# A nanobody against the FliJ helices: residue by residue

The binder covers the side of a helical bundle, where greasy side chains are interspersed with acidic and basic ones. The target is the flagellar FliJ protein from Priestia, and the binder is a nanobody that reaches it mainly through its three variable loops. Every effect on binding described here comes from a structure prediction model; none was measured in a laboratory.

Target sequence: MTEKQKTRLEELMKQVVIERRSLSKKELKELHSLLAMEIAELEAQKKEANSDRFSLVVDIGFYKGMQKKVVKLQERKPLGQQLEDQIAFMEKAIQQMETESTQLKEKREQEQFYKQYEEKYNRDIDNVF

Starting nanobody sequence: EVQLVESGGGLVQAGESLRLSCAASGSFYFILTMGWYRQPPGKQREGVAAIDRFDPPEYAESVKGRFAISKANAKNTVYLQMNSLRPEDTAVYYCKVRTILGDYWGQGTQVTVSS

A model of the two together, with the target as the first chain:
């Protein structure tokens, strides 16, 4: 990707994530294309000897996650269906928690450590670091 | 240009805890990830933990269950909570910020764990 394309990618991501602007269909297609190009470059770098695989795995995961969000934005669901999907997700999580009630207690401390961390992380959405 | 200031390193005994901090200042970019790397004595720098805006944090296998990364957006600060420290965790710890346009590194903070 060129520097101009990378600057454009950053601009579009800021608009979606930080400014929470609704992108047009054209802008969403552009964002998806730029994300695909960046992912391909990082996947190629990951194949090189002496590459920083930890950093590349993390960055690829971020861009793929963003690309999935763009696809969902392109396929906007009606509000009623969004609520039904959210309820189904919560019901599944409750079923998993009930099934896991027989889990070994000795691992509970580690899971609570990461659960507190994940809850704190999920609240940090709308700024530049 | 982003400037990174690390703090919280030091000398501790095995089994103790430390909390590292990294404060970012300067020009504001869309930050993709923030993370921690370490360089053990005589070894190459390796990734420890990373956090982004969307996905759960990533950890190296050697630190899972012991270390936790978190961030305070209001302070542009990332933390690494290090519990149950082992002599193998002895290293210079570096904060890293990745943007689309490049990576920024802190100067490093020494963590030494004695048995």
């Amino acid at each position: 990707m060129t520097e101009k394309q990378k600057t454009r990618l950053e601009e579009l991501m800021k608009q979606v994530v930080i400014e929470r602007r609704s992108l047009s269909k054209k802008e969403l297609k552009e964002l998806h294309s730029l994300l695909a190009m960046e992912i391909a470059e990082l996947e190629a770098q990951k194949k090189e000897a002496n590459s920083d695989r930890f950093s590349l795995v993390v960055d690829i995961g971020f861009y793929k996650g963003m690309q999935k969000k763009v696809v969902k934005l392109q396929e906007r669901k009606p509000l009623g269906q969004q609520l039904e999907d959210q309820i189904a997700f919560m019901e599944k999580a409750i079923q998993q928690m009930e099934t896991e009630s027989t889990q070994l207690k000795e691992k509970r401390e580690q899971e609570q450590f990461y659960k507190q961390y994940e809850e704190k992380y999920n609240r940090d959405i709308d700024n530049v670091f | 240009e982003v400037q990174l200031v690390e703090s919280g390193g030091g000398l501790v005994q095995a089994g103790e805890s430390l909390r590292l901090s990294c404060a970012a200042s300067g020009s504001f970019y869309f930050i993709l990830t923030m993370g921690w790397y370490r360089q053990p004595p005589g070894k190459q720098r390796e990734g420890v933990a990373a956090i982004d805006r969307f996905d759960p944090p990533e950890y190296a296998e050697s630190v899972k269950g012991r270390f936790a990364i978190s961030k305070a957006n209001a302070k542009n600060t990332v933390y690494l909570q290090m519990n149950s420290l082992r002599p193998e965790d002895t290293a210079v710890y570096y904060c890293k910020v990745r943007t689309i346009l490049g990576d920024y590194w802190g100067q490093g903070t020494q963590v030494t764990v004695s048995s």

On the target, the surface is built from the helix carrying Lys6, Leu9, Glu10, Met13, Lys14, Val17 and Ile18, and from the stretch running from Phe54 through Val58, Asp59 and Phe62 to Met66. In the starting model, the nanobody also touched the target's tail near Phe129. That starting nanobody was the first template.

## The second loop over target Phe62

The first mutant carried the swap phenylalanine 54 to isoleucine in the second loop. The old ring made only light contact with target Phe62 and Met66. It was through this swap that the binder was modified, and its predicted affinity for the target fell. The template stayed as it was. Isoleucine 54 had no reliably placed contacts, perhaps because it lacks the flat aromatic face that phenylalanine can offer to greasy neighbours.

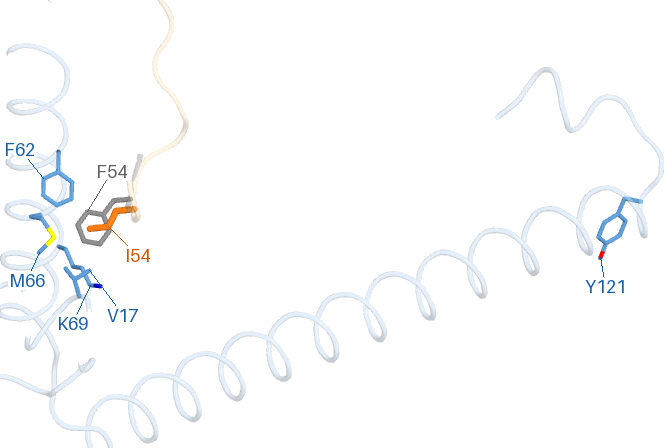
Binder phenylalanine 54 to isoleucine near target Phe62 and Met66, with the old side chain in gray, the new one in orange and target residues in blue. Here and below, any dashes link polar atoms that lie close in one sampled model; some don't hold up in repeat predictions, and the text doesn't count them.

The next mutant changed proline 57 to tyrosine, further along the same loop. Proline 57 had no lasting contact with the target. With tyrosine in place, the target was predicted to be engaged about as well as by the template, which was kept. Tyrosine 57 found no lasting contact either. The modelled pose shifted: binder Tyr29 gained target Ile18, while Ile31 lost Phe129 and Asn73 lost Asn127. These small exchanges may simply have offset one another.

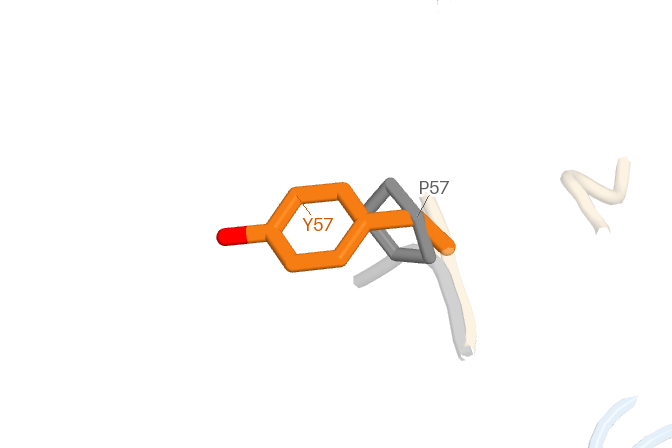
Binder proline 57 to tyrosine, with the old binder laid onto the new pose and no target residue close enough to be drawn.

## The third loop, facing Asp59 and Glu10

Attention then moved to the third loop and the swap arginine 98 to tyrosine. Arginine 98 packed against target Asp59 and formed a salt bridge with it. Under this swap, the computed affinity of the binder moved downward, and the template was retained. Tyrosine 98 could not be placed with confidence. It carries no positive charge to pair with Asp59, which probably accounts for the loss.

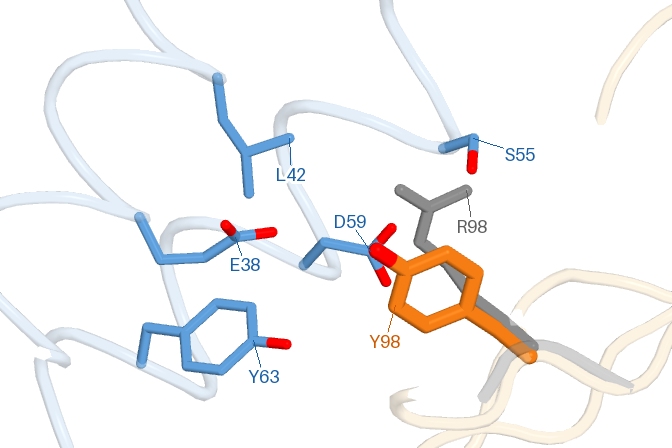
Binder arginine 98 to tyrosine, laid onto the earlier design's pose, near target Asp59 and Tyr63.

In the same loop, another mutant took leucine 101 to lysine. The leucine had no lasting contact with the target. With lysine there, the overall complex seemed more tightly bound in the prediction, and this mutant became the new template. Lysine 101 formed a salt bridge with target Glu10, a likely source of the gain because opposite charges now met. The pose also shifted, and the contacts of Ile31 with Phe129 and of Asn73 with Asn127 disappeared.

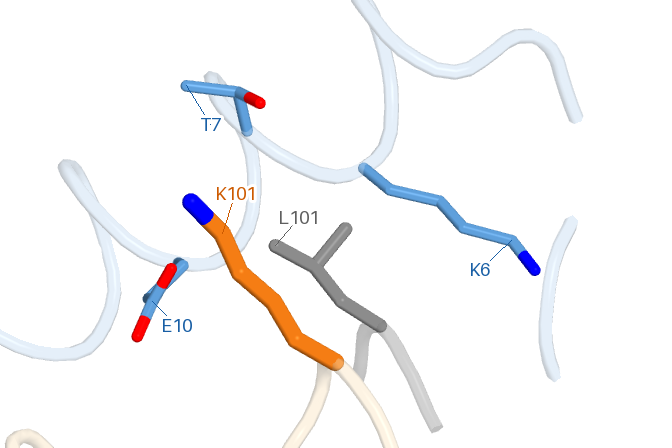
Binder leucine 101 to lysine near target Glu10 and Lys6.

## The second loop between target Phe54 and Met66

On that template, glutamate 58 was swapped to leucine. The glutamate packed against target Phe54 and Val58. It was through this swap that the binder was modified, and its predicted affinity held steady, so the template did not change. Leucine 58 kept Phe54 but lost Val58. Its greasier side chain may have made up for the smaller footprint.

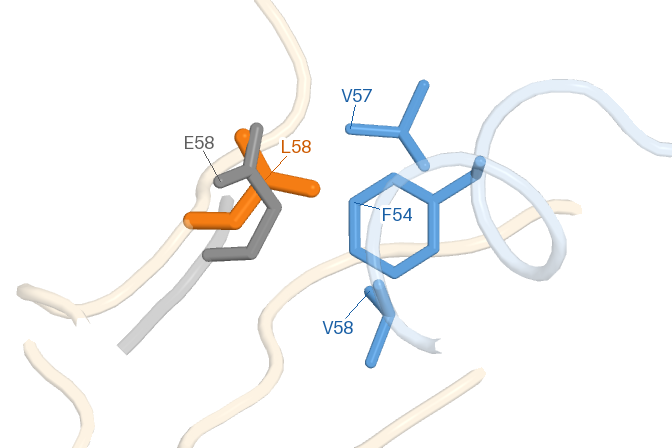
Binder glutamate 58 to leucine near target Phe54 and Val58.

Binder position 54 came up again, this time as phenylalanine 54 to tyrosine. The phenylalanine now packed against target Phe62, Gly65 and Met66. With tyrosine in place, the target was predicted to be engaged worse than by the template, which was kept. The new side chain had no confidently modelled contacts. The added hydroxyl may have been unwelcome in such greasy surroundings.

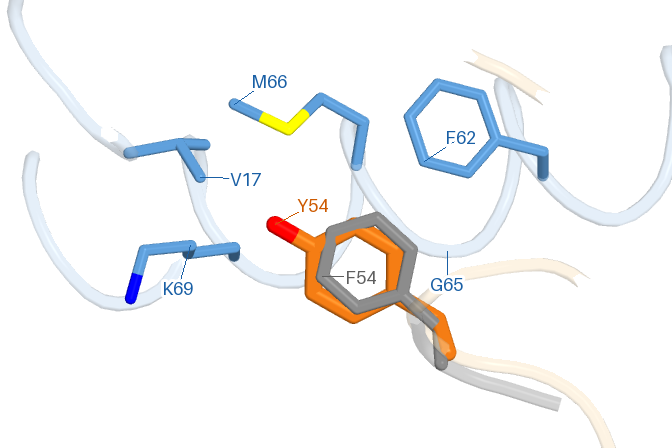
Binder phenylalanine 54 to tyrosine near target Phe62, Gly65 and Met66.

## The first loop, and the second loop once more

In the first loop, tyrosine 29 was swapped to serine. The tyrosine had only grazed target Glu10 and Lys14. Under this swap, the computed affinity of the binder moved upward, and the mutant became the new template. Serine 29 made no lasting contact of its own, so the contacts do not explain the gain.

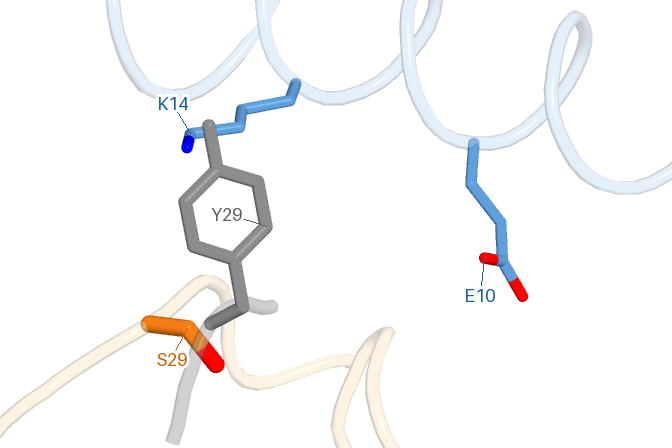
Binder tyrosine 29 to serine near target Glu10 and Lys14.

The following mutant carried phenylalanine 54 to threonine. As before, the phenylalanine packed against target Phe62, Gly65 and Met66. With threonine, the overall complex seemed more loosely bound in the prediction, and the template stood. Threonine 54 only brushed Phe62, and its small side chain probably left much of the greasy patch uncovered. The pose shifted too: binder Thr33 gained a hydrogen bond to target Asp59, and binder Tyr59 and Gly65 reached target Tyr114, but Arg53 lost Val17.

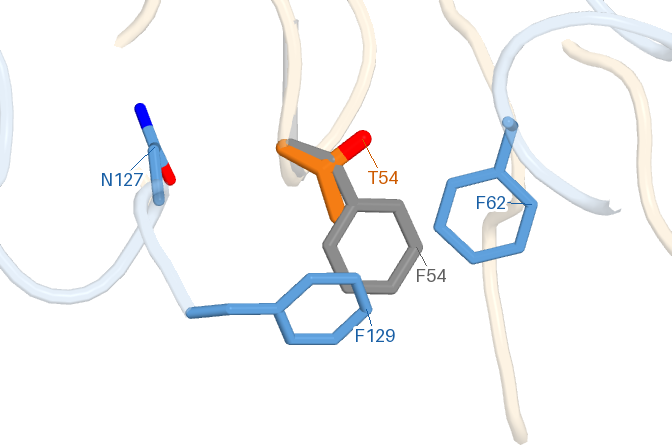
Binder phenylalanine 54 to threonine, with the old binder laid onto the new pose, near target Phe62 and Phe129.

Two positions earlier, aspartate 52 was swapped to asparagine. The aspartate packed against target Phe62. It was through this swap that the binder was modified, and its predicted affinity for the target rose; the mutant was carried forward as the template. Asparagine 52 kept Phe62, and its side chain added a hydrogen bond to the backbone of target Val58, which may have helped. Nearby, binder Thr33 now packed against and hydrogen-bonded to target Asp59, and Arg53 packed against Phe62.

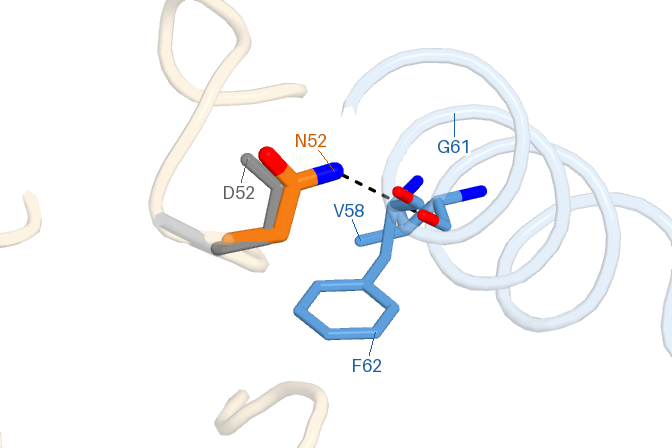
Binder aspartate 52 to asparagine, with the old binder laid onto the new pose, near target Val58 and Phe62.

## Greasy contacts across the three loops

At the third loop, isoleucine 100 was swapped to proline. The isoleucine packed against target Lys6, Leu9 and Glu10. With proline in place, the target was predicted to be engaged about as well as by the template, which remained. Proline 100 kept only Glu10. Binder Phe30 lost its contacts with Glu10, Val17 and Phe62, and binder Asp103 came near target Asp59, a like charge. On contacts alone a loss would have been expected, so the steady result is unexplained.

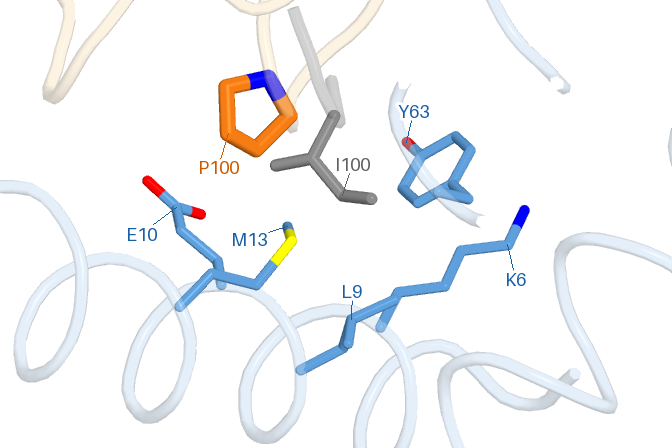
Binder isoleucine 100 to proline near target Lys6, Leu9 and Glu10.

Phenylalanine 54 to tyrosine was then tried again, now on a template carrying serine 29 and asparagine 52. The phenylalanine still packed against target Phe62, Gly65 and Met66. Under this swap, the computed affinity of the binder did not move, and the template was kept. Tyrosine 54 held all three contacts. Its aromatic ring probably filled the same space, and the hydroxyl seems to have been tolerated in this context, unlike before.

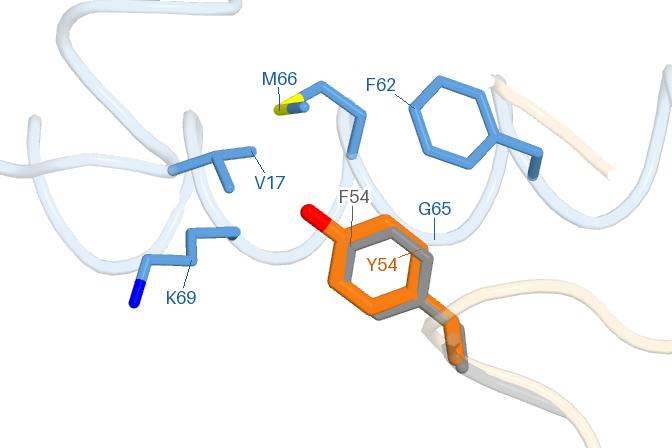
Binder phenylalanine 54 to tyrosine on the later template, near target Phe62, Gly65 and Met66.

In the first loop, phenylalanine 30 was swapped to leucine. The phenylalanine packed against target Glu10, Met13, Lys14, Val17, Ile18 and Phe62, while its backbone hydrogen-bonded to Glu10. With leucine, the overall complex seemed just as tightly bound in the prediction, and the template did not change. Leucine 30 kept the backbone bond and its packing on Met13, Lys14 and Ile18. It is smaller but still greasy, which was apparently enough.

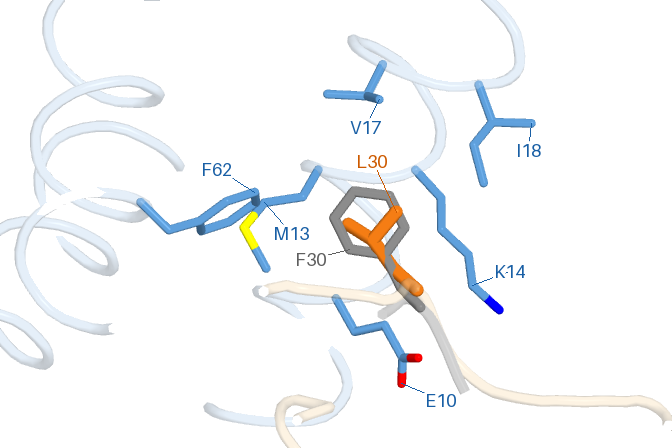
Binder phenylalanine 30 to leucine near target Glu10, Met13, Ile18 and Phe62.

## The third loop at Lys6, and position 52

Isoleucine 100, still packed against target Lys6, Leu9 and Glu10, was next swapped to arginine. It was through this swap that the binder was modified, and its predicted affinity fell, leaving the template in place. Arginine 100 gained a salt bridge with target Glu38 and hydrogen bonds to Tyr63 and the backbone of Lys6. Yet the pose shifted and binder Thr33 lost Asp59. The new polar contacts perhaps did not repay the cost of placing a charge where a greasy side chain had been.

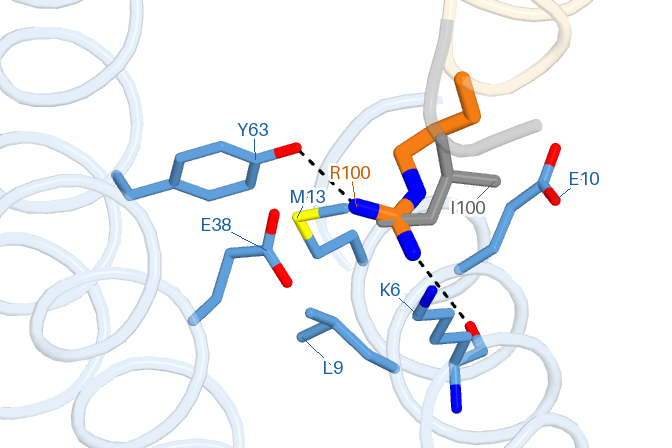
Binder isoleucine 100 to arginine near target Lys6, Glu38 and Tyr63.

The same isoleucine, with the same contacts, was also swapped to lysine. With lysine in place, the target was predicted to be engaged far worse than by the template, which was retained. Lysine 100 kept only Glu10, binder Phe30 lost its backbone bond to Glu10, and Arg53 lost Phe62. A positive charge close to target Lys6 would be expected to be unfavourable.

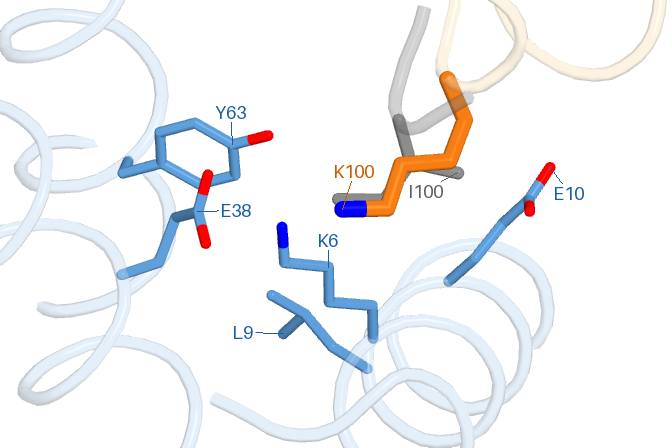
Binder isoleucine 100 to lysine near target Lys6, Leu9 and Glu10.

Position 52 returned with asparagine 52 to valine. The asparagine packed against target Phe62 and hydrogen-bonded to the backbone of Val58. Under this swap, the computed affinity of the binder moved sharply downward, and the template stayed. Valine 52 packed against Val58, Gly61 and Phe62, but its side chain cannot hydrogen-bond, which likely contributed. The pose shifted as well, weakening the contacts of binder Phe30 and Thr33.

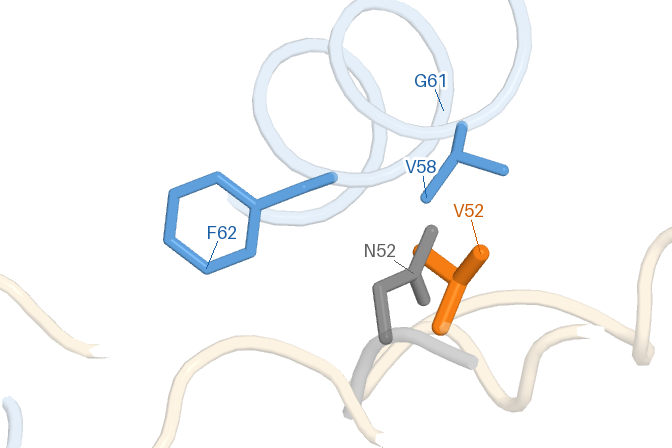
Binder asparagine 52 to valine near target Val58, Gly61 and Phe62.

Isoleucine 100, its contacts unchanged, was then swapped to tryptophan. With tryptophan, the overall complex seemed more loosely bound in the prediction, and the template was kept. Tryptophan 100 packed against target Glu10 and Met13 but lost Lys6 and Leu9. The pose shifted, and binder Phe30 lost its backbone bond to Glu10. The bulky ring system was probably too large for the space isoleucine had filled.

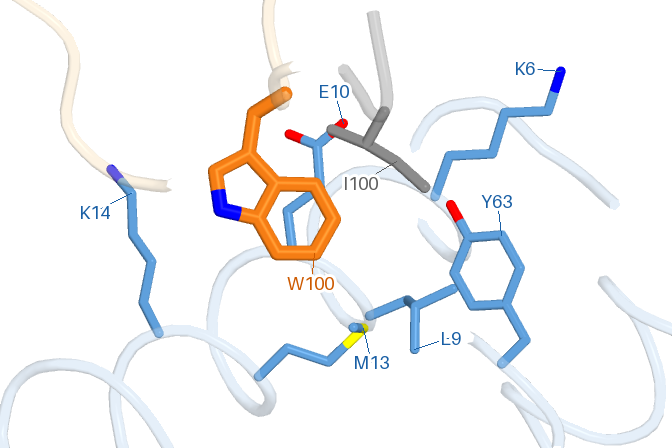
Binder isoleucine 100 to tryptophan near target Glu10, Met13 and Leu9.

## The resulting design

The best design overall was the template carrying lysine 101, serine 29 and asparagine 52. It was predicted to bind far better than the starting nanobody, with moderate confidence in the modelled interface.

Final nanobody sequence: EVQLVESGGGLVQAGESLRLSCAASGSFSFILTMGWYRQPPGKQREGVAAINRFDPPEYAESVKGRFAISKANAKNTVYLQMNSLRPEDTAVYYCKVRTIKGDYWGQGTQVTVSS

In its final model, serine 29 hydrogen-bonded to target Glu10, while the earlier salt bridge from lysine 101 to that residue was no longer among the contacts. How lysine 101 helps is therefore less certain than it first appeared.

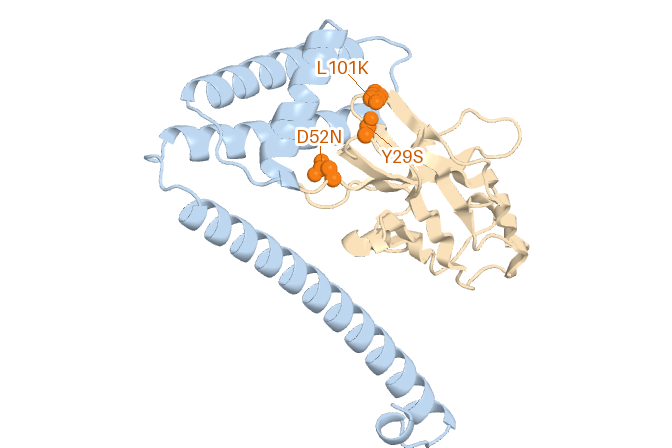
The whole final complex, with the target in pale blue, the binder in pale orange and the side chains that differ from the start as orange spheres.

## What this surface wants from a binder

The predictions favor a large aromatic side chain at binder position 54, over target Phe62, Gly65 and Met66. Phenylalanine was the steadiest choice; tyrosine matched it only on the later template, and isoleucine and threonine fell short. Position 30 wants a greasy side chain facing the first helix, with phenylalanine and leucine about equal.

Position 98 favors arginine opposite target Asp59, though only tyrosine was tried against it. Position 52 favors asparagine, which can pack on Phe62 and hydrogen-bond to the backbone of Val58; aspartate was weaker and valine much weaker. Position 100 suits a compact, uncharged side chain such as isoleucine or proline, and the predictions advise against arginine, lysine and tryptophan there.

Lysine at 101 and serine at 29 are worth keeping, although the contacts only partly explain why. Positions 57 and 58 tolerated the single swap tried at each, so they look like freer places to vary.